# Reading a minibinder's interface with an Aerococcus YARHG domain-containing protein

The surface our binder covers has a patch of mixed charge, a helix rich in aromatic side chains, and a leucine-rich tail. It belongs to a YARHG domain-containing protein from Aerococcus.

Target, possibly a single domain: MPLAEAIALSDWERFWLKAAFERKAKQFQEEGYPEIRSQDIEAYFTTYAWKKEKPKRIRQKRQAVNALTANDYFDYAYLEASTLSVPKLDDMDISNLL

Starting minibinder, 78 residues: QELLKDVNILAAPLAKSEGVAYLLLFLPDLKNMEVSLEEVEEIAKEALKKYKDYEVKVTPSRHIKYGPFVNVRLEKKQ

Predicted complex (target, then binder):
Amino acid sequence: MPLAEAIALSDWERFWLKAAFERKAKQFQEEGYPEIRSQDIEAYFTTYAWKKEKPKRIRQKRQAVNALTANDYFDYAYLEASTLSVPKLDDMDISNLL
Amino acid sequence: QELLKDVNILAAPLAKSEGVAYLLLFLPDLKNMEVSLEEVEEIAKEALKKYKDYEVKVTPSRHIKYGPFVNVRLEKKQ
Repeated sequence: MPLAEAIALSDWERFWLKAAFERKAKQFQEEGYPEIRSQDIEAYFTTYAWKKEKPKRIRQKRQAVNALTANDYFDYAYLEASTLSVPKLDDMDISNLL
Repeated sequence: QELLKDVNILAAPLAKSEGVAYLLLFLPDLKNMEVSLEEVEEIAKEALKKYKDYEVKVTPSRHIKYGPFVNVRLEKKQ
């Protein structure tokens, strides 16, 4: 059984949402998160927020991207980090993330 | 001075780009402690010191819910 880690966006969806992802990433960068980029915003939606249910209309998808807060993103990021299970400082091994 | 040996670290990967890895490091044990951003940065640099083949940039920050964390950029030296 394949492990589905992300839903697919159609070429049209990705094209139409590109600017929204970029604006949100810039917003987060200005809020003090300089390493978050547009592909991270897209990944949040394709791997997490829309995994079970994607809005049907492109306007609704764009509104969801616009509404994403740093707290929402970090709920996802923290959950991901918790499932990767990094031990104490001396034992940290992030080789599989590089 | 012994802060570093008992600190748990949680790593969240961000999307990679062009031979560069990005991640967030959360420091949950420090959430309720009064630590400076400079101390958070020092902890992260020490944790990443073993990755000597990488150029490492860290940027410490705080999240109101998840506490201190570090933005990390690692670029392989070559």

All structures and binding effects here are computed predictions, not measurements. Every replacement is in the binder, and each mutant is compared with the parent, the best design so far.

## 1. Y66H

Q: Loop residue Y66 lies against target F74, D75 and Y78 and hydrogen-bonds to D75. What happens to affinity with Y66H?

A: Predicted affinity falls, so Y66 stays. No reliable bound structure emerges, leaving no contacts to explain why.

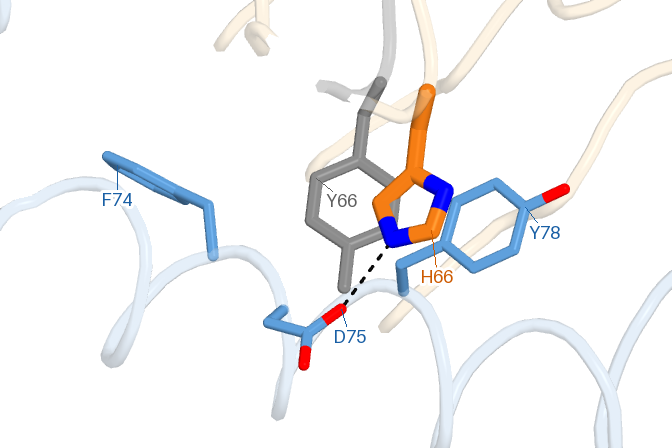
Y66H near target F74, D75 and Y78, with the old side chain gray, the new orange and target residues blue. Only one of the repeated predictions is pictured each time, with dashes for its possible hydrogen bonds; the discussion ignores those that don't recur across predictions.

## 2. A11I

Q: A11, on the first strand, only grazes target A81, L84, I94 and L97. Does A11I help, hurt or do neither?

A: It helps predicted binding and becomes the parent. Isoleucine reaches target L84 and M92, probably filling hydrophobic space that alanine leaves empty.

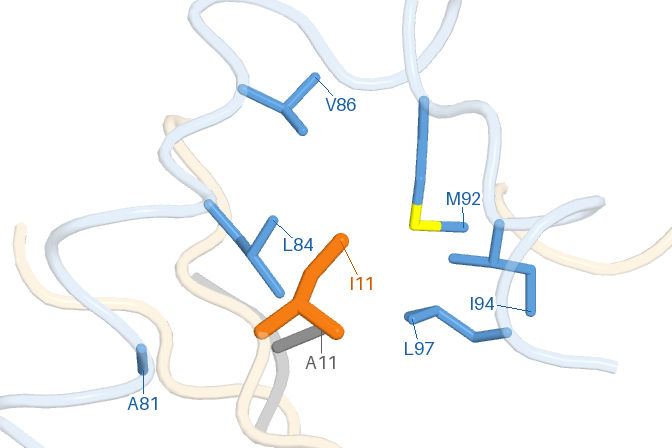
A11I near target L84, M92, I94 and L97.

## 3. I9V

Q: Loop residue I9 touches target L89 and M92. Would you keep I9V or drop it?

A: Keep it; modelled binding improves. Valine retains both contacts and adds packing and a backbone-to-backbone hydrogen bond with target P87. Its smaller size may let the chains approach.

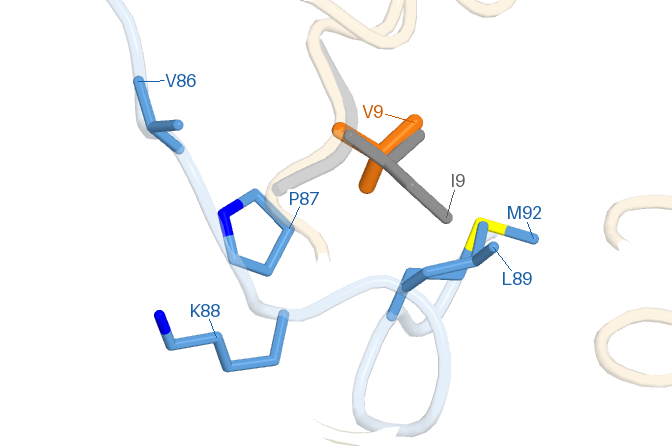
I9V near target P87, L89 and M92.

## 4. Y22F

Q: Y22, on the second strand, rests on target R37. How does affinity respond to Y22F?

A: Predicted affinity falls sharply, so Y22 stays. Phenylalanine only skims R37, and binder A15 loses its backbone hydrogen bond to that arginine. Removing the hydroxyl may unsettle this patch in this parent.

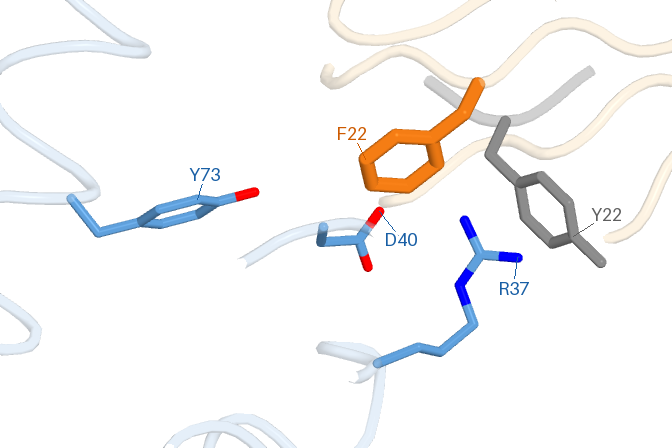
Y22F near target R37, D40 and Y73.

## 5. Y66Q

Q: Y66 contacts target F74, D75 and Y78. Is Y66Q helpful, harmful or neutral?

A: Very harmful to predicted binding; the parent stands. Glutamine keeps the D75 hydrogen bond and Y78 contact but loses F74, suggesting that tyrosine's large ring matters. Binder A15 also loses its bond to target R37.

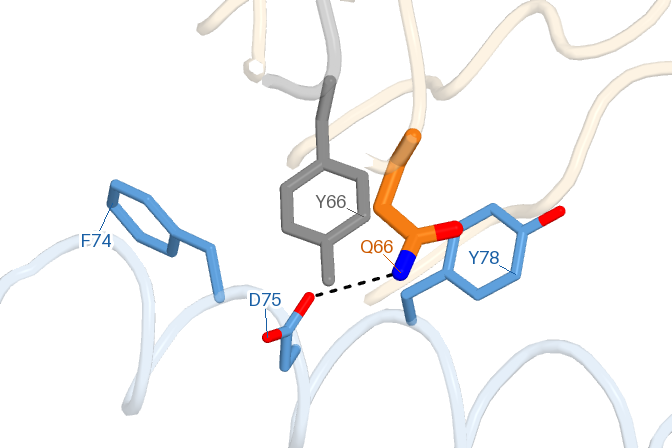
Y66Q near target F74, D75 and Y78.

## 6. Y22L

Q: Y22 leans on target R37. Would you keep Y22L?

A: Drop it; computed binding suffers greatly. The binder cannot be placed with confidence, so the structural cause is unknown.

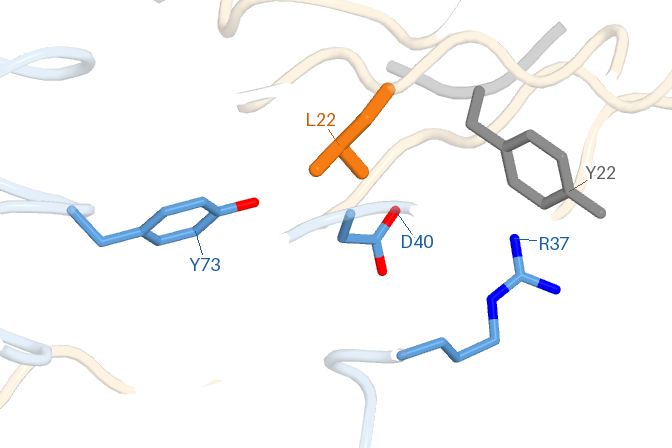
Y22L near target R37, D40 and Y73.

## 7. N71M

Q: Binder N71, on the fourth strand, touches target E35. What does N71M do to affinity?

A: Predicted affinity rises, giving a new parent. Methionine spans target Y33, P34 and E35, while binder K57 gains a salt bridge to E35. Either could contribute.

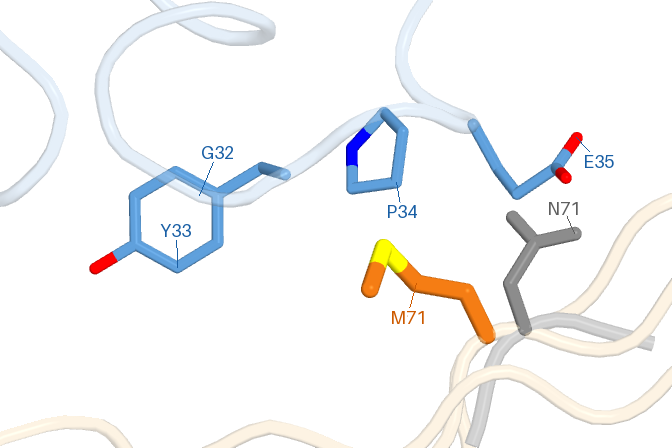
N71M near target Y33, P34 and E35.

## 8. A47W

Q: A47, in the binder's helix, meets target L89. How would you rate A47W?

A: It hurts predicted binding badly, so alanine stays. Tryptophan touches target L89, M92 and I94 and hydrogen-bonds to L89's backbone, but binder V7, N8 and L27 lose contacts with the tail. Its bulk probably displaces that stretch.

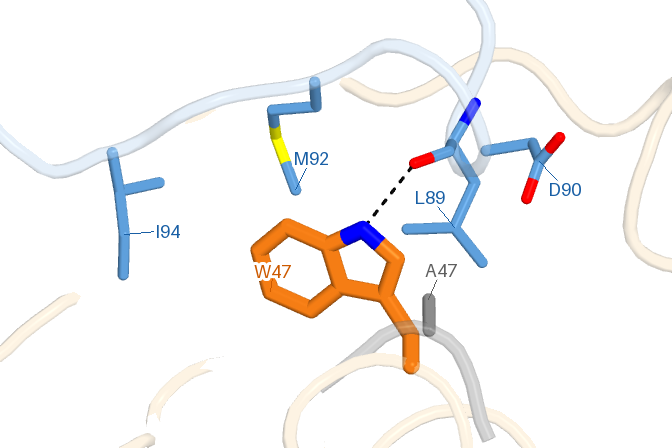
A47W near target L89, M92 and I94.

## 9. A12K

Q: A12, on the first strand, sits against target A77. Keep A12K or drop it?

A: Keep it; binding is expected to improve. Lysine lies along target Y76, A77 and E80, hydrogen-bonding to Y76 and forming a salt bridge with E80. Both its length and its charge seem to suit this helix.

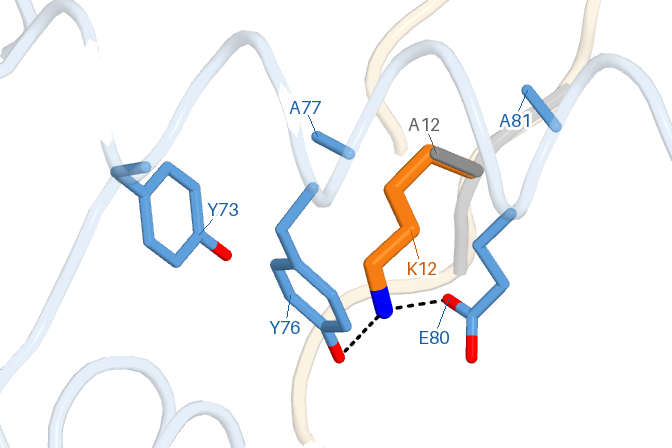
A12K near target Y76, A77 and E80.

## 10. M71N

Q: M71 covers target Y33, P34 and E35. What happens to affinity with the reversal, M71N?

A: Predicted affinity holds about steady, and M71 stays. The Y33 contact and binder K57's salt bridge disappear, but contacts gained elsewhere may compensate. Methionine's advantage apparently depends on context.

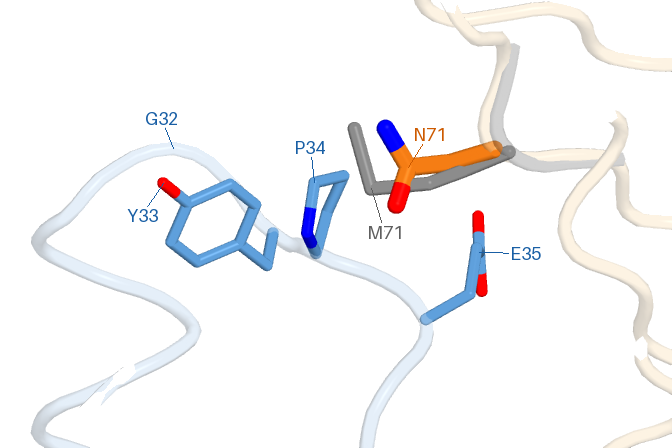
M71N near target Y33, P34 and E35.

## 11. Y22Q+L74R

Q: Y22 now touches target E35 and R37, while L74, on the fourth strand, touches target I94 and L98. Does Y22Q+L74R help, hurt or do neither?

A: It hurts modelled binding; neither replacement is kept. Glutamine hardly reaches its partners, and arginine hydrogen-bonds to L98's backbone but leaves I94. Lost packing at either site could be responsible.

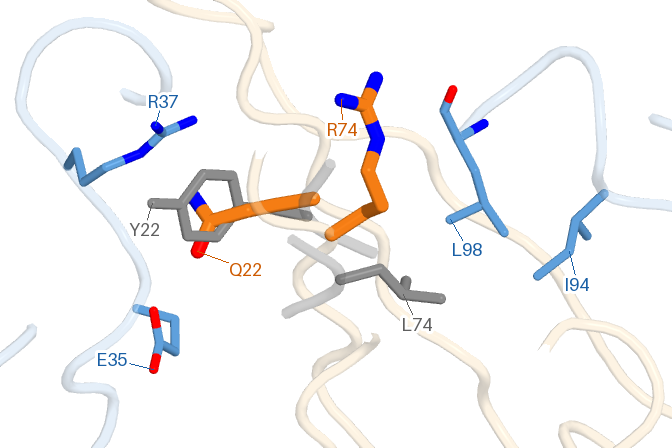
Y22Q+L74R near target E35, R37, I94 and L98.

## 12. L14V

Q: Loop residue L14 rests against target D40. Would you keep L14V?

A: Drop it; predicted binding suffers heavily. Valine still touches D40, but neighbouring binder A15 loses its bond to target R37. A shorter side chain may support this loop less well.

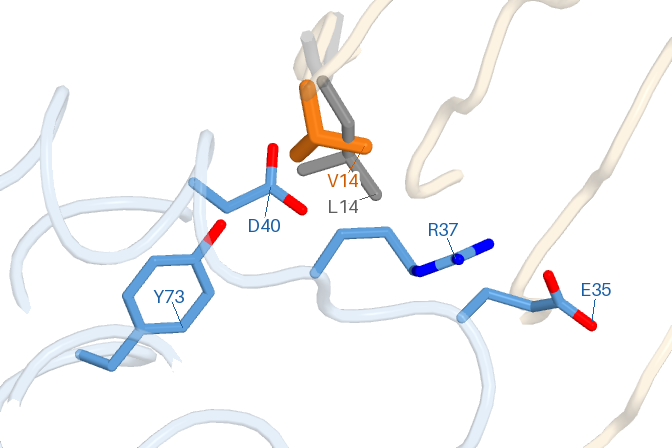
L14V near target R37, D40 and Y73.

## 13. L14S+Y66K

Q: L14 contacts target D40, and Y66 contacts target F74, D75 and Y78. Where does affinity go with L14S+Y66K?

A: It is predicted to fall steeply, so the parent stands. Serine hydrogen-bonds to D40, while lysine retains only Y78. Lost aromatic packing is a plausible cause, though the two effects cannot be separated.

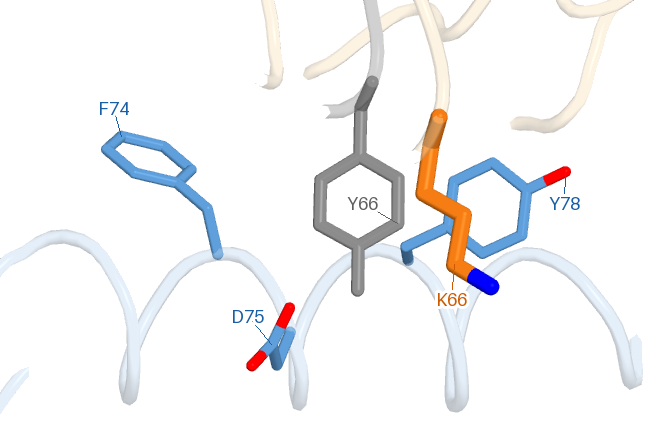
Y66K near target F74, D75 and Y78.

## 14. A21S+Y22F

Q: On the second strand, A21 touches target L98, and Y22 touches target E35 and R37. How would you rate A21S+Y22F?

A: It helps predicted binding, and both replacements carry forward. Serine keeps L98 and hydrogen-bonds to target L97's backbone; phenylalanine keeps both partners. Y22F alone fares badly in an earlier parent, so the serine or the intervening replacements may make the difference.

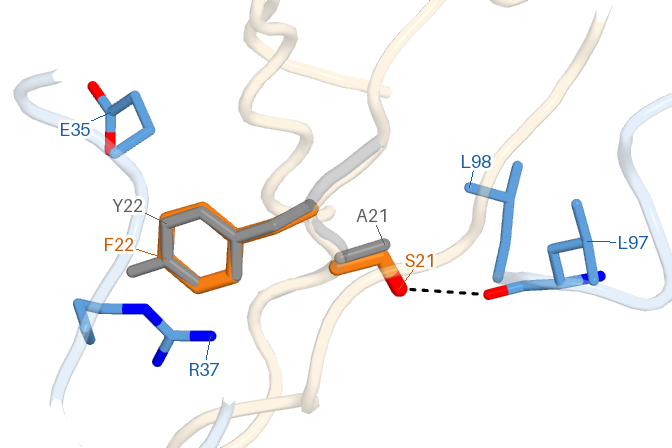
A21S+Y22F near target E35, R37, L97 and L98.

## 15. K12N+L48I

Q: K12 engages target Y76, A77 and E80, and helix residue L48 meets target M92. Keep K12N+L48I or drop it?

A: Drop it; computed binding is far weaker. Asparagine hydrogen-bonds to A77's backbone but gives up Y76 and the E80 salt bridge, while isoleucine scarcely reaches M92. Either loss may matter.

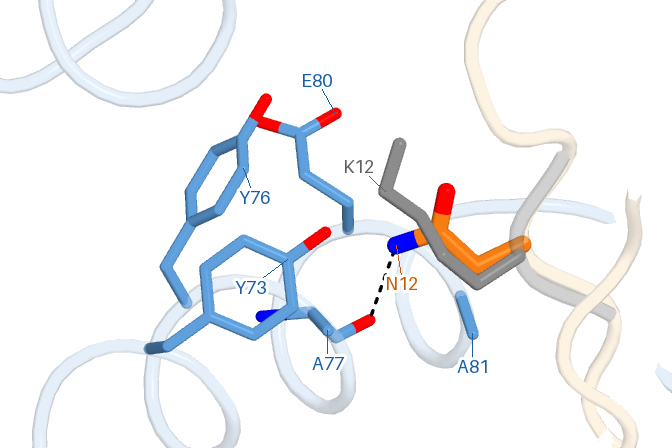
K12N near target Y76, A77 and E80.

## 16. I11F

Q: I11 lies against target M92. What happens to affinity with I11F?

A: Predicted affinity drops sharply, so isoleucine stays. Phenylalanine touches target L84 and L97 instead, and binder L23 and L27 lose their hold on the tail. The ring is probably too large.

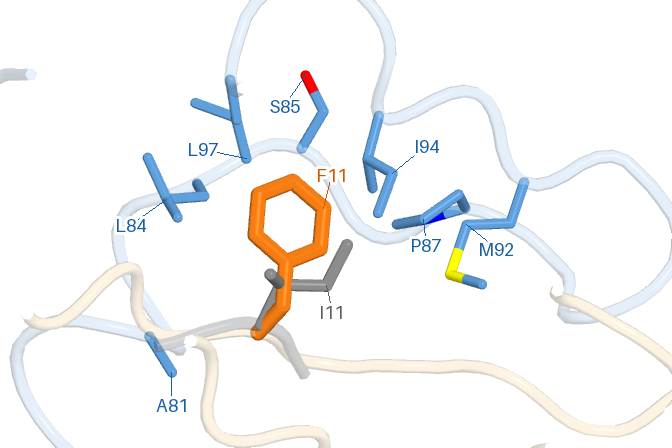
I11F near target L84, M92, I94 and L97.

## 17. A15I

Q: Loop residue A15 touches target Q39, and its backbone hydrogen-bonds to target R37 and D40. Is A15I helpful, harmful or neutral?

A: About neutral for predicted binding, so A15 stays. Isoleucine preserves those interactions and adds packing against target D40 and A43. The backbone seems to matter more here than the side chain.

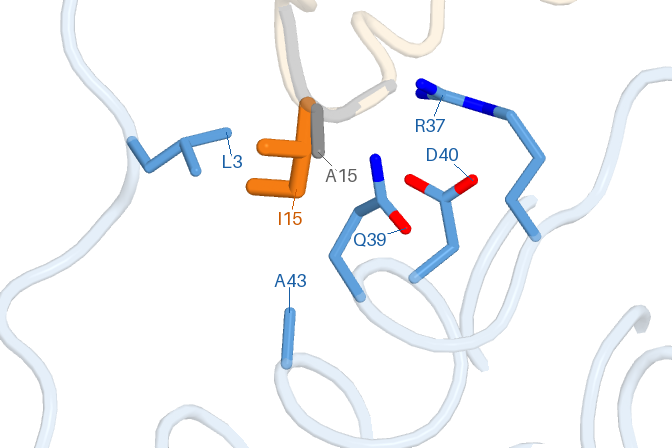
A15I near target R37, Q39, D40 and A43.

## What the target wants

The best design comes from mutant 14 and carries I9V+A11I+A12K+A21S+Y22F+N71M. It is predicted to bind far better than the start, with a confidently modelled interface.

Its sequence: QELLKDVNVLIKPLAKSEGVSFLLLFLPDLKNMEVSLEEVEEIAKEALKKYKDYEVKVTPSRHIKYGPFVMVRLEKKQ

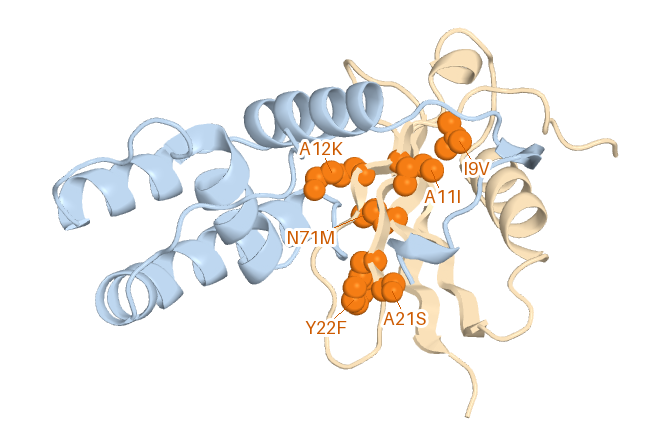
The final complex, with the target pale blue, the binder pale orange and side chains that differ from the start as orange spheres.

Along the target's tail, the predictions favor backbone pairing through binder positions 7 and 9, supported by moderately sized hydrophobic residues: valine at 9 and isoleucine at 11. Against the aromatic helix, they favor tyrosine at binder position 66, which combines packing with a hydrogen bond, and lysine at 12, which reaches target E80.

At the charged patch, they favor leucine at binder position 14 and an aromatic ring at 22, with phenylalanine succeeding only in a design that also has serine at 21. Binder position 15 accepts alanine or isoleucine, and methionine at 71 has an advantage in only one of two comparisons.

The predictions argue against bulky rings at binder positions 11 and 47, where new contacts come at the expense of existing ones. They also argue against disturbing the backbone hydrogen bond from binder position 15 to target R37, whose loss repeatedly accompanies a large fall in predicted binding.